# Mutating a nanobody against truncated RcsB

The starting design was a nanobody that lay against a truncated form of RcsB, a response regulator from Enterobacteriaceae, touching it with CDR2, CDR3 and part of its framework.

Target sequence: MNNMNVIIADDHPIVLFGIRKSLEQIEWVNVVGEFEDSTALINNLPKLDAHVLITDLSMPGDKYGDGITLIKYIKRHFPSLSIIVLTEPPRKSWRLNSLRKR

Starting nanobody: EVQLVESGGGLVQAGGSLRLSCAASGFTSSLSVMTWYRQAPGKEREWVAAILSSGSTFYADSVKGRFTISRDNSKNTVYLQMNSLKPEDTAVYYCNVVRFYRGSPIDDYWGQGTQVTVSS

In silico complex, binder last:
């Protein structure tokens, strides 16, 4: 499989939309799931052929929580899944350069 | 200011090897995705390989098994080891970095490129 299968997770739908729109410009990346809470995320992970999780640290989820505790749980139970944690942008200005479809 | 500098390109015979480097300067935070692209004359730029800060790697089918991407996070440097080179690998190779922020993935940085020429 030559494409990177990505799951995105954040409890704010506008953030999920923005990330998905940006990732759609990258032809070698597939968004295979989007989740707003950690329970839905964890329950669906075994059903998805995902390589990467892009996630915020803070989101709801009764069973699995969030933050570092959630990350440690995912690493233990899904050790081949790479995790990228969303960060706040720098306070200085920033720009989107094109990762346009080729 | 962020700069990416590619190096290690050159002329090599088919079947040969080259190692490209991309050094990132102007910031010291970890990079989320470092990527190699290439563009041959008259063709669209195409993706070659990617590496995450975790060390996970991804390859285009055309280079899988021949190219190896690696990184040194302490130096903010990515490498591309290119083995079993073919004339169709002839291109300008570009380093690219993307960081992910809430709202949009914004820090999309490109280098000037390094020429790789593979003669038959």
């Amino acid at each position: 499989m030559n494409n990177m299968n990505v799951i995105i997770a954040d409890d704010h739908p506008i953030v999920l939309f923005g990330i998905r729109k940006s990732l759609e410009q990258i032809e070698w990346v597939n968004v295979v799931g989007e989740f707003e809470d950690s329970t839905a995320l964890i329950n669906n992970l075994p059903k998805l052929d995902a390589h990467v999780l892009i996630t915020d640290l803070s989101m709801p989820g009764d069973k699995y929580g969030d933050g570092i505790t959630l990350i440690k749980y995912i690493k233990r139970h899904f050790p081949s899944l790479s995790i990228i944690v969303l960060t706040e942008p720098p306070r200085k200005s920033w720009r989107l350069n094109s990762l346009r479809k080729r | 200011e962020v700069q990416l500098v590619e190096s290690g390109g050159g002329l090599v015979q088919a079947g040969g090897s080259l190692r490209l480097s991309c050094a990132a300067s102007g910031f010291t935070s970890s990079l989320s995705v470092m990527t190699w692209y290439r563009q041959a004359p008259g063709k669209e730029r195409e993706w070659v390989a990617a590496i995450l800060s975790s060390g996970s790697t991804f390859y285009a089918d055309s280079v899988k098994g021949r190219f190896t991407i690696s990184r040194d996070n302490s130096k903010n440097t990515v490498y591309l080891q290119m083995n079993s080179l073919k004339p169709e690998d002839t291109a300008v190779y570009y380093c690219n970095v993307v960081r992910f922020y809430r709202g949009s993935p914004i820090d999309d940085y490109w280098g000037q490129g390094t020429q790789v020429t593979v003669s038959s």

Numbering runs sequentially along each chain, without an antibody scheme. All structures and outcomes here are a model's predictions, and none was measured in a lab.

Framework Tyr37 and Trp47 joined CDR2's Ala50 around the target's Trp28. Elsewhere in CDR2, Leu52 and Phe58 covered target Val52, Met4 and His51, while Ser54 and Ser56 hydrogen-bonded to target Ser82. In CDR3, Phe100 rested on target Leu23, Ile54 and Ile84, Tyr101 lay along target Glu88 to Pro90, and Arg102 formed salt bridges with target Asp10 and Asp56. Both Phe100 and Arg102 made backbone hydrogen bonds with target Thr87.

A script chose the mutations, building each variant on the template, the best design up to that point.

## S53P, S56R and I106L

This variant scored above the starting design and became the template. In CDR2, Pro53 settled against target Ser82, where serine had made no lasting contact. Arg56 gave up the hydrogen bond to Ser82 and used its longer reach to bond to and lie against target His51. In CDR3, Leu106 met target helix residues Ser22 and Leu23, which isoleucine had not engaged. The broader coverage probably helped, though no single mutation can take the credit.

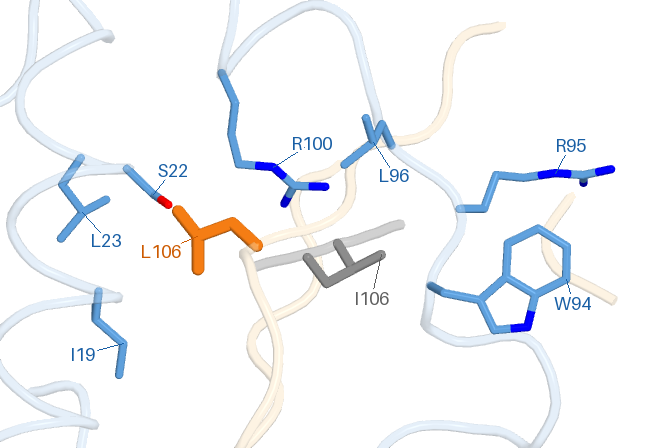
I106L near target Ile19, Ser22 and Leu23, with the old side chain in gray, the new one in orange and target residues in blue. The close-ups each come from a single predicted structure, whose polar contacts are dashed; the text counts only contacts that most of the models share.

## V33D, P53K, F58Q and D107Y

The result was a far poorer predicted binder, which the model could not place reliably. In the template, CDR1's Val33 had touched target Met4, Pro53 had met Ser82, and Phe58 had covered Asn3, Met4 and His51; CDR3's Asp107 had no stable partner. Putting charged or polar groups at three packing positions plausibly undermined the interface.

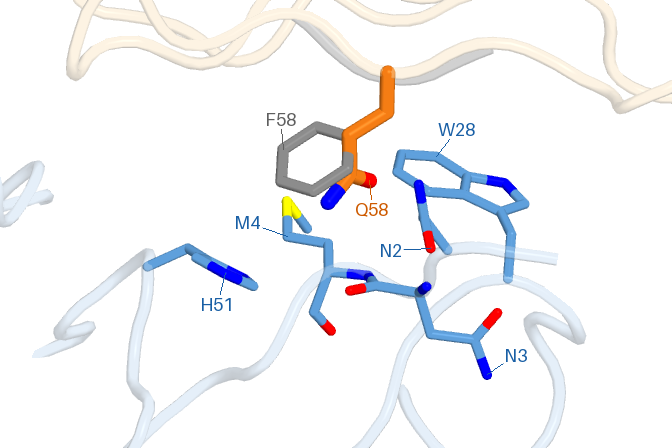
F58Q, with the variant laid onto the template's pose, beside target Asn3, Met4 and His51.

## L31I, T35N and Y101H

Together these scored far below the template. In CDR1, position 31 lost its faint contact with target Ile84, while Asn35 only grazed target Trp28, as threonine had. His101 kept target Pro89 and Pro90 and hydrogen-bonded to Thr87, but left Glu88. The nanobody's Val33, Leu52 and Pro53 each lost a packing contact too, so the new hydrogen bond may have been poor compensation for a looser fit.

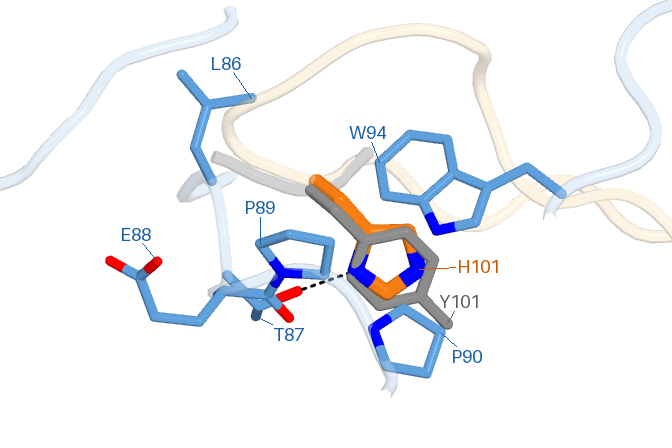
Y101H beside target Thr87, Glu88, Pro89 and Pro90.

## V33A, R56K and F100Y

This variant also fell far below the template, and its placement was too uncertain to read contacts from. Alanine shortened the side chain that had reached target Met4, lysine replaced the arginine on target His51, and tyrosine added a hydroxyl to the ring on target Leu23, Ile54 and Ile84. A hydroxyl is costly to bury among hydrocarbons, making it one possible cause.

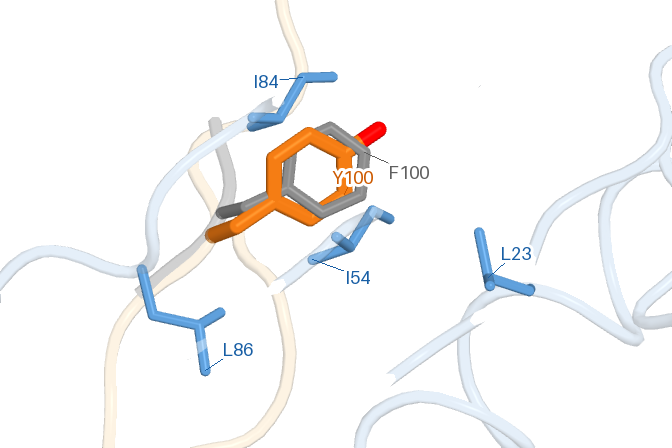
F100Y with target Leu23, Ile54, Ile84 and Leu86.

## L31T, S54N, V98M and S104L

These gave a better predicted binder, which took over as the template. Asn54 kept serine's hydrogen bonds to target Ser82 and added one to the backbone of Ser80. In CDR3, Met98 reached target Ile26 and Trp28, which valine had not, and Leu104 turned a glancing touch on target Pro89 into packing. Thr31, like leucine before it, only brushed target Ile84. Longer side chains seem to have reached unused surface, although their separate contributions are unknown.

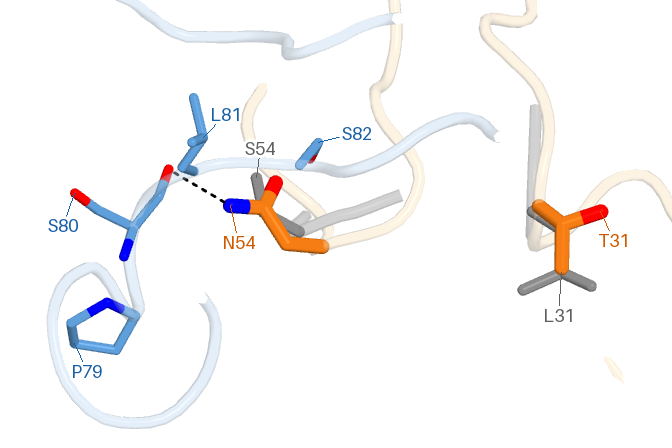
S54N and L31T, with target residues Pro79 through Ser82.

## T35S, R56S and R102K

The variant scored about level with the template, which was kept. Ser35 had less contact with target Trp28 than threonine, and Ser56 let go of target His51. Arg102 had bridged target Asp10, Asp11 and Asp56 and hydrogen-bonded to His12; lysine kept Asp56, picked up Glu88 and preserved the backbone bond to Thr87. A positive charge in this acidic area may matter more than its exact partners, and the His51 contact appeared dispensable in this combination.

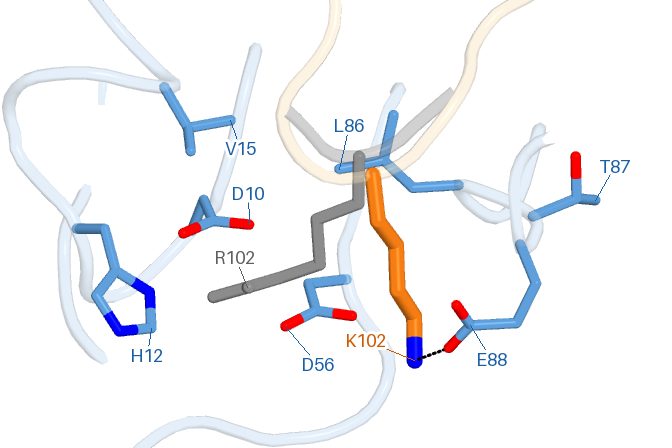
R102K among target Asp10, His12, Asp56, Thr87 and Glu88.

## S29F and V33I

This CDR1 pair scored above the template and was carried forward. Val33 had reached only target Met4, whereas isoleucine, one carbon larger, also met Val52 and Ile84 on the target's strands. Position 29 had no lasting contact as either serine or phenylalanine. Better filling of the hydrophobic patch by Ile33 is therefore the likelier explanation, though it was not tested alone.

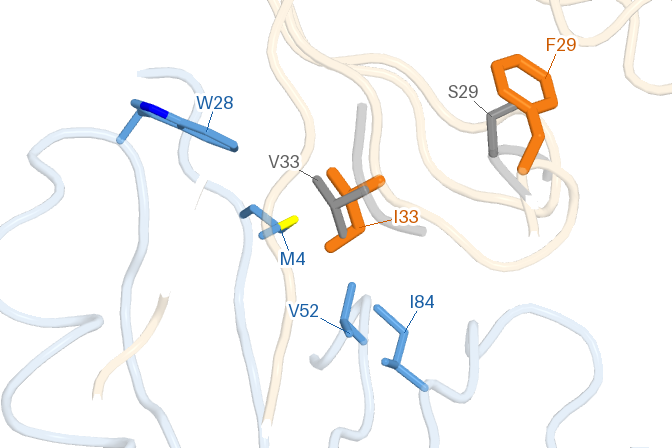
V33I and S29F, with target Met4, Trp28, Val52 and Ile84.

## L52F, F100L, R102G and D107N

Here the predicted binder was far poorer, with no trustworthy pose. Leu52, which had fitted against target His51 and Val52, became bulkier, and the Phe100 ring on target Ile54 and Ile84 became a smaller leucine. Glycine removed the Arg102 side chain that had paired with the target's aspartates. Position 107 had been out of contact. Disturbing several anchors at once was probably too much.

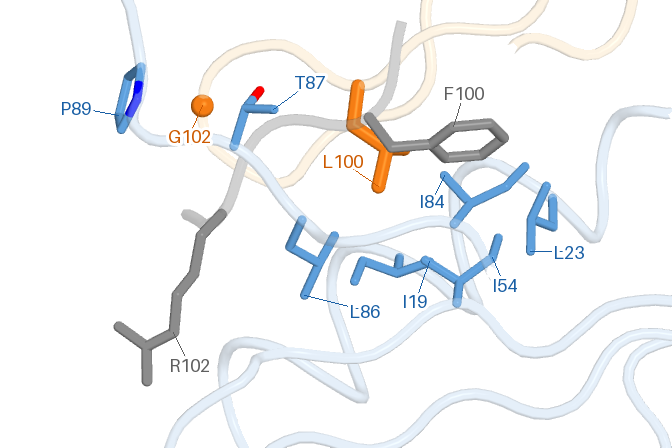
R102G and F100L, with the variant laid onto the template's pose, near target Leu23, Ile54, Ile84 and Thr87.

## F58L, Y59T, L104D and L106S

This set scored below the template. Leu58 held target Asn3 and Met4 but lost His51, and neighboring Thr59 gained only a light touch on target Met1. Asp104 scarcely met target Pro89, where leucine had packed, and Ser106 lost both the packing and the backbone hydrogen bond at target Ser22. Shrinking these hydrophobic side chains likely left too much surface uncovered.

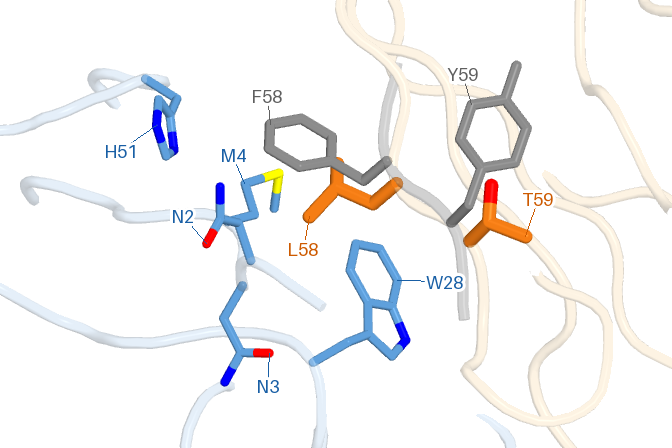
F58L and Y59T near target Asn3, Met4 and His51.

## T57A, R99L and G103S

These made no real difference to the ranking, so the template stayed. Neither position 57 in CDR2 nor 99 in CDR3 had a stable contact before or after. Gly103 had skimmed target Val15, and serine's hydroxyl hydrogen-bonded to target Glu88 instead. That new bond brought no net gain in this combination.

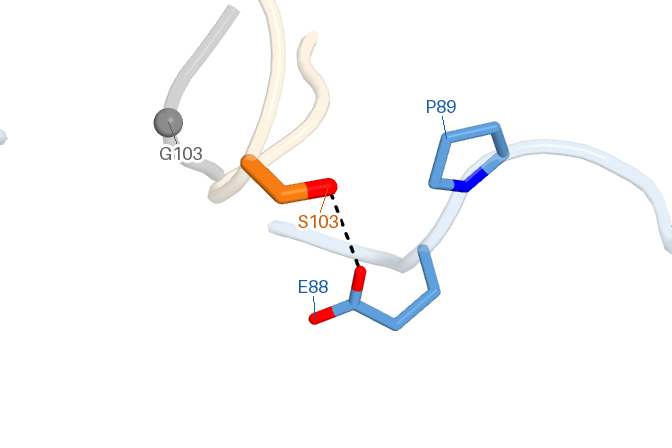
G103S beside target Glu88 and Pro89.

## G103S, P105G and D108Q

This CDR3 trio made a better predicted binder and became the template. Ser103 again bonded to target Glu88. Position 105 traded a light touch on target Ser22 for one on Ile19, and Gln108 brushed target Ile26, where aspartate had no partner. Phe100 also regained contact with target Leu23, and Tyr101 with Glu88. Because G103S had just appeared in a neutral variant, the other mutations probably mattered, perhaps by letting the loop settle once glycine replaced rigid proline.

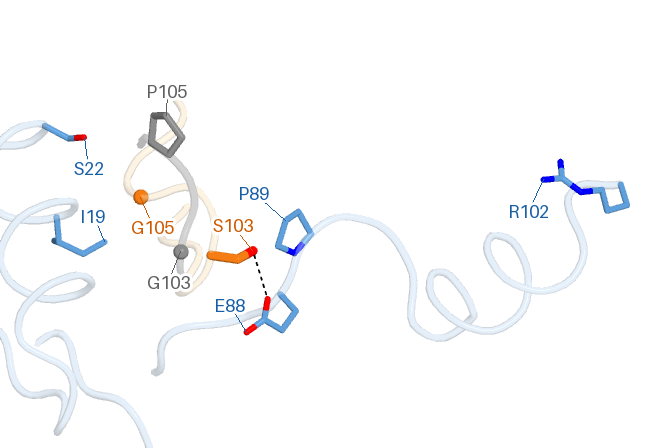
G103S and P105G with target Ile19, Ser22, Glu88 and Pro89.

## F100Y and Q108E

The pair scored below the template. Tyr100 kept target Ile54, Ile84 and the backbone bonds to Thr87, but lost the helix residues Ile19 and Leu23. Glu108 lost glutamine's faint contact with target Ile26. Both variants carrying F100Y had now fared worse, which suggests that this pocket disfavors a hydroxyl, although the restored negative charge at 108 could also have contributed.

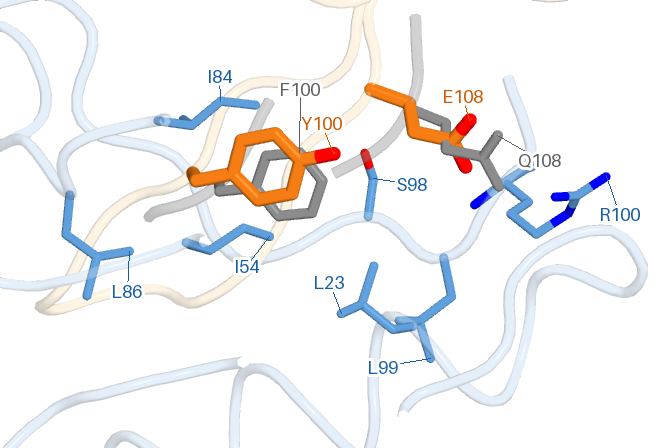
F100Y and Q108E, with target Leu23, Ile54, Ile84 and Leu86.

## I33A, A50P, Y101F and G105S

A poorer predicted binder resulted, and its pose shifted. Ala33 only grazed target Ile84, giving up isoleucine's hold on Met4 and Val52. Pro50 stayed on target Trp28, Phe101 kept Pro89 while exchanging Glu88 for Thr87, and Ser105 brushed Ser22 instead of Ile19. The space left at position 33 is a plausible cause, but the shift makes blame hard to assign.

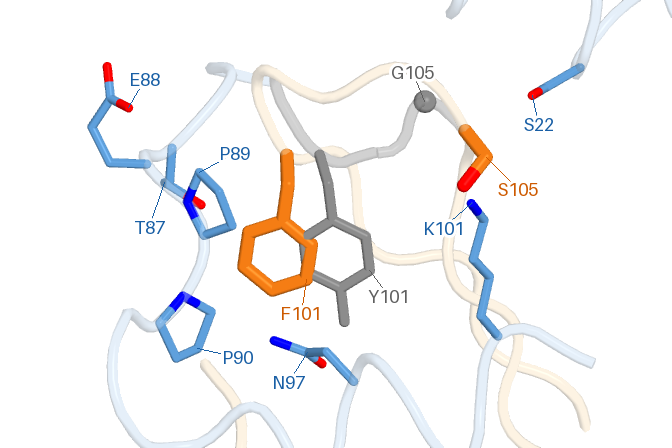
Y101F and G105S near target Ser22, Thr87, Glu88 and Pro89.

## P53I, R56N and M98L

This variant ranked below the template. Ile53 was marginal at target Ser82, as proline had been by then, and Leu98 kept methionine's contact with target Trp28. The shorter Asn56 lost the hydrogen bond to target His51, and Ile33 came away from target Val52. Since an earlier variant had given up the His51 bond with no net cost, the contacts do not clearly explain the drop.

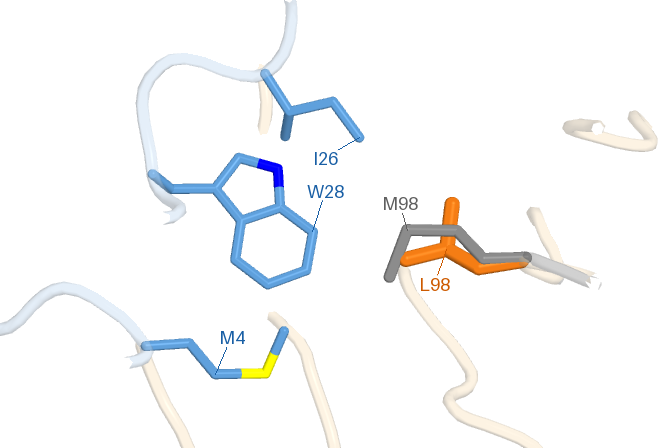
M98L beside target Met4, Ile26 and Trp28.

## Y101F and D107E

The two left predicted binding essentially unchanged, and neither was kept. Phe101 lay on target Glu88 and Pro89 just as tyrosine had, while position 107 remained without a partner. The ring at 101 apparently did its job without the hydroxyl.

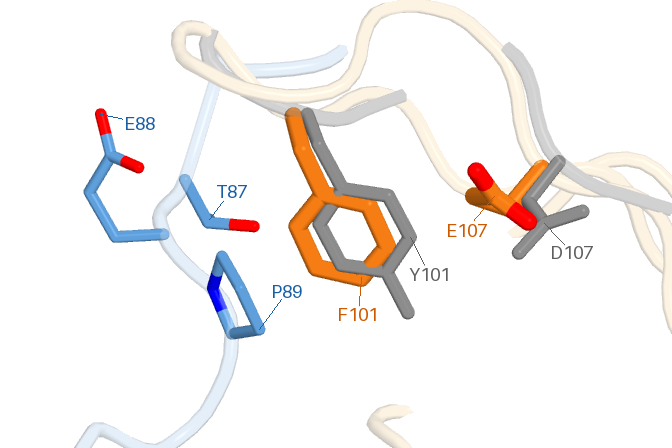
Y101F and D107E, with target Thr87, Glu88 and Pro89.

## I33Q, L52M and Y59R

This combination scored far below the template. Gln33 merely skimmed target Trp28 and Ile84, abandoning isoleucine's packing on the strands. Met52 kept most of leucine's partners but lost target His51, and Arg59 lost a faint contact with target Met1. As with aspartate earlier, a polar group at 33 probably suited the hydrophobic patch badly.

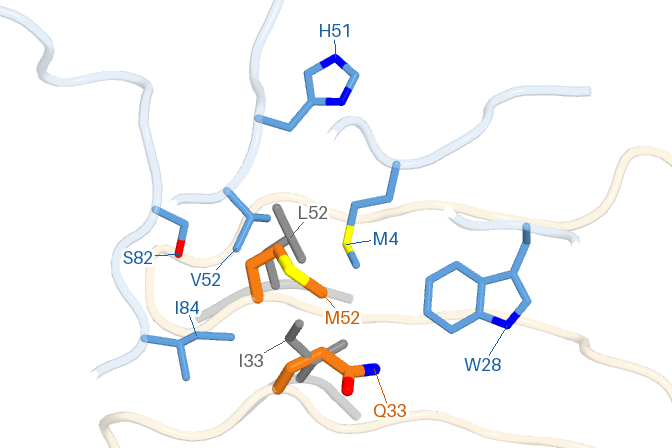
L52M and I33Q among target Met4, His51, Val52, Ser82 and Ile84.

## I33V, F58W and R99S

The variant was a poorer predicted binder than the template. Returning to Val33 dropped target Val52 and Ile84, leaving only Met4. Trp58 gained a hydrogen bond to the backbone of target Asn3 but lost Asn2, and Ser99 gave up arginine's light touch on target Thr87. The result mirrors the earlier gain with V33I, strengthening the case for isoleucine.

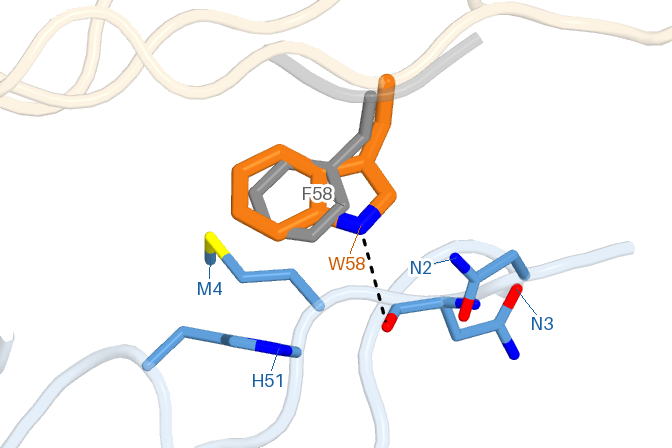
F58W beside target Asn2, Asn3, Met4 and His51.

## T31E, T57A and R99A

These scored on a par with the template, which remained in place. Glu31 stayed peripheral, brushing target Ile83 as well as Ile84. Ala57 made no lasting contact, and Ala99 lost only the faint one with target Thr87. Little of the interface seemed to depend on these side chains.

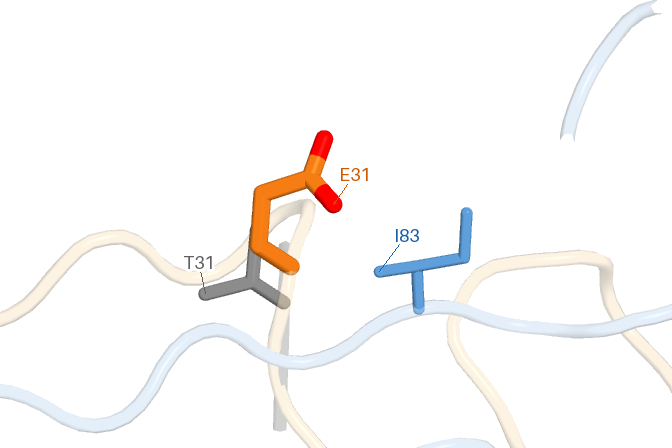
T31E beside target Ile83.

## The final design

The best design overall was the template established by G103S, P105G and D108Q, which also carried S29F, L31T, V33I, S53P, S54N, S56R, V98M, S104L and I106L. It scored far above the start, with a confidently predicted interface.

Final nanobody: EVQLVESGGGLVQAGGSLRLSCAASGFTFSTSIMTWYRQAPGKEREWVAAILPNGRTFYADSVKGRFTISRDNSKNTVYLQMNSLKPEDTAVYYCNVMRFYRSLGLDQYWGQGTQVTVSS

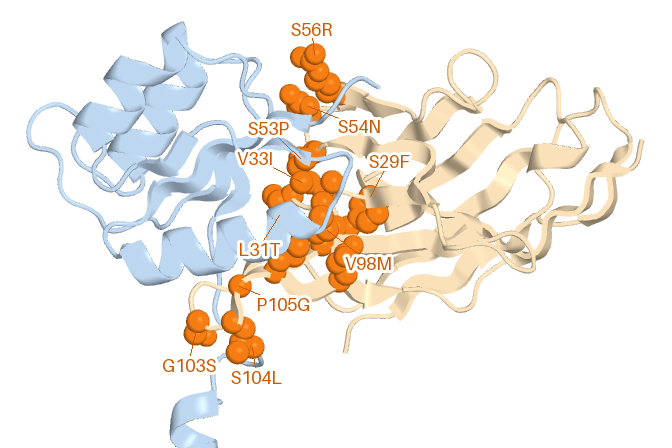
The whole final complex, with the target in pale blue, the nanobody in pale orange and side chains that differ from the start as orange spheres.

## What this target wants from a binder

The predictions favor closely fitted hydrophobic side chains at the center: isoleucine at nanobody position 33 for target Met4, Val52 and Ile84, and phenylalanine at 100 for target Ile19, Leu23, Ile54 and Ile84. Leu52 and Phe58 extended that cover toward target His51, while Tyr37, Trp47, Ala50 and Met98 surrounded target Trp28.

At the edges, the favored designs had an aromatic ring at 101 and leucine at 104 against target Pro89, plus leucine at 106 against target Ser22. They placed a positive charge at 102 near target Asp56, kept CDR3's backbone bonds to target Thr87, and offered a hydrogen-bonding side chain at 54 to target Ser82. Positions 57 and 99 looked tolerant.

The predictions argue against small or polar residues at 33, a hydroxyl on the ring at 100, and stripping away the charge at 102 or the hydrophobic cover at 58, 104 and 106. Because mutations always came in groups, each of these preferences remains an inference.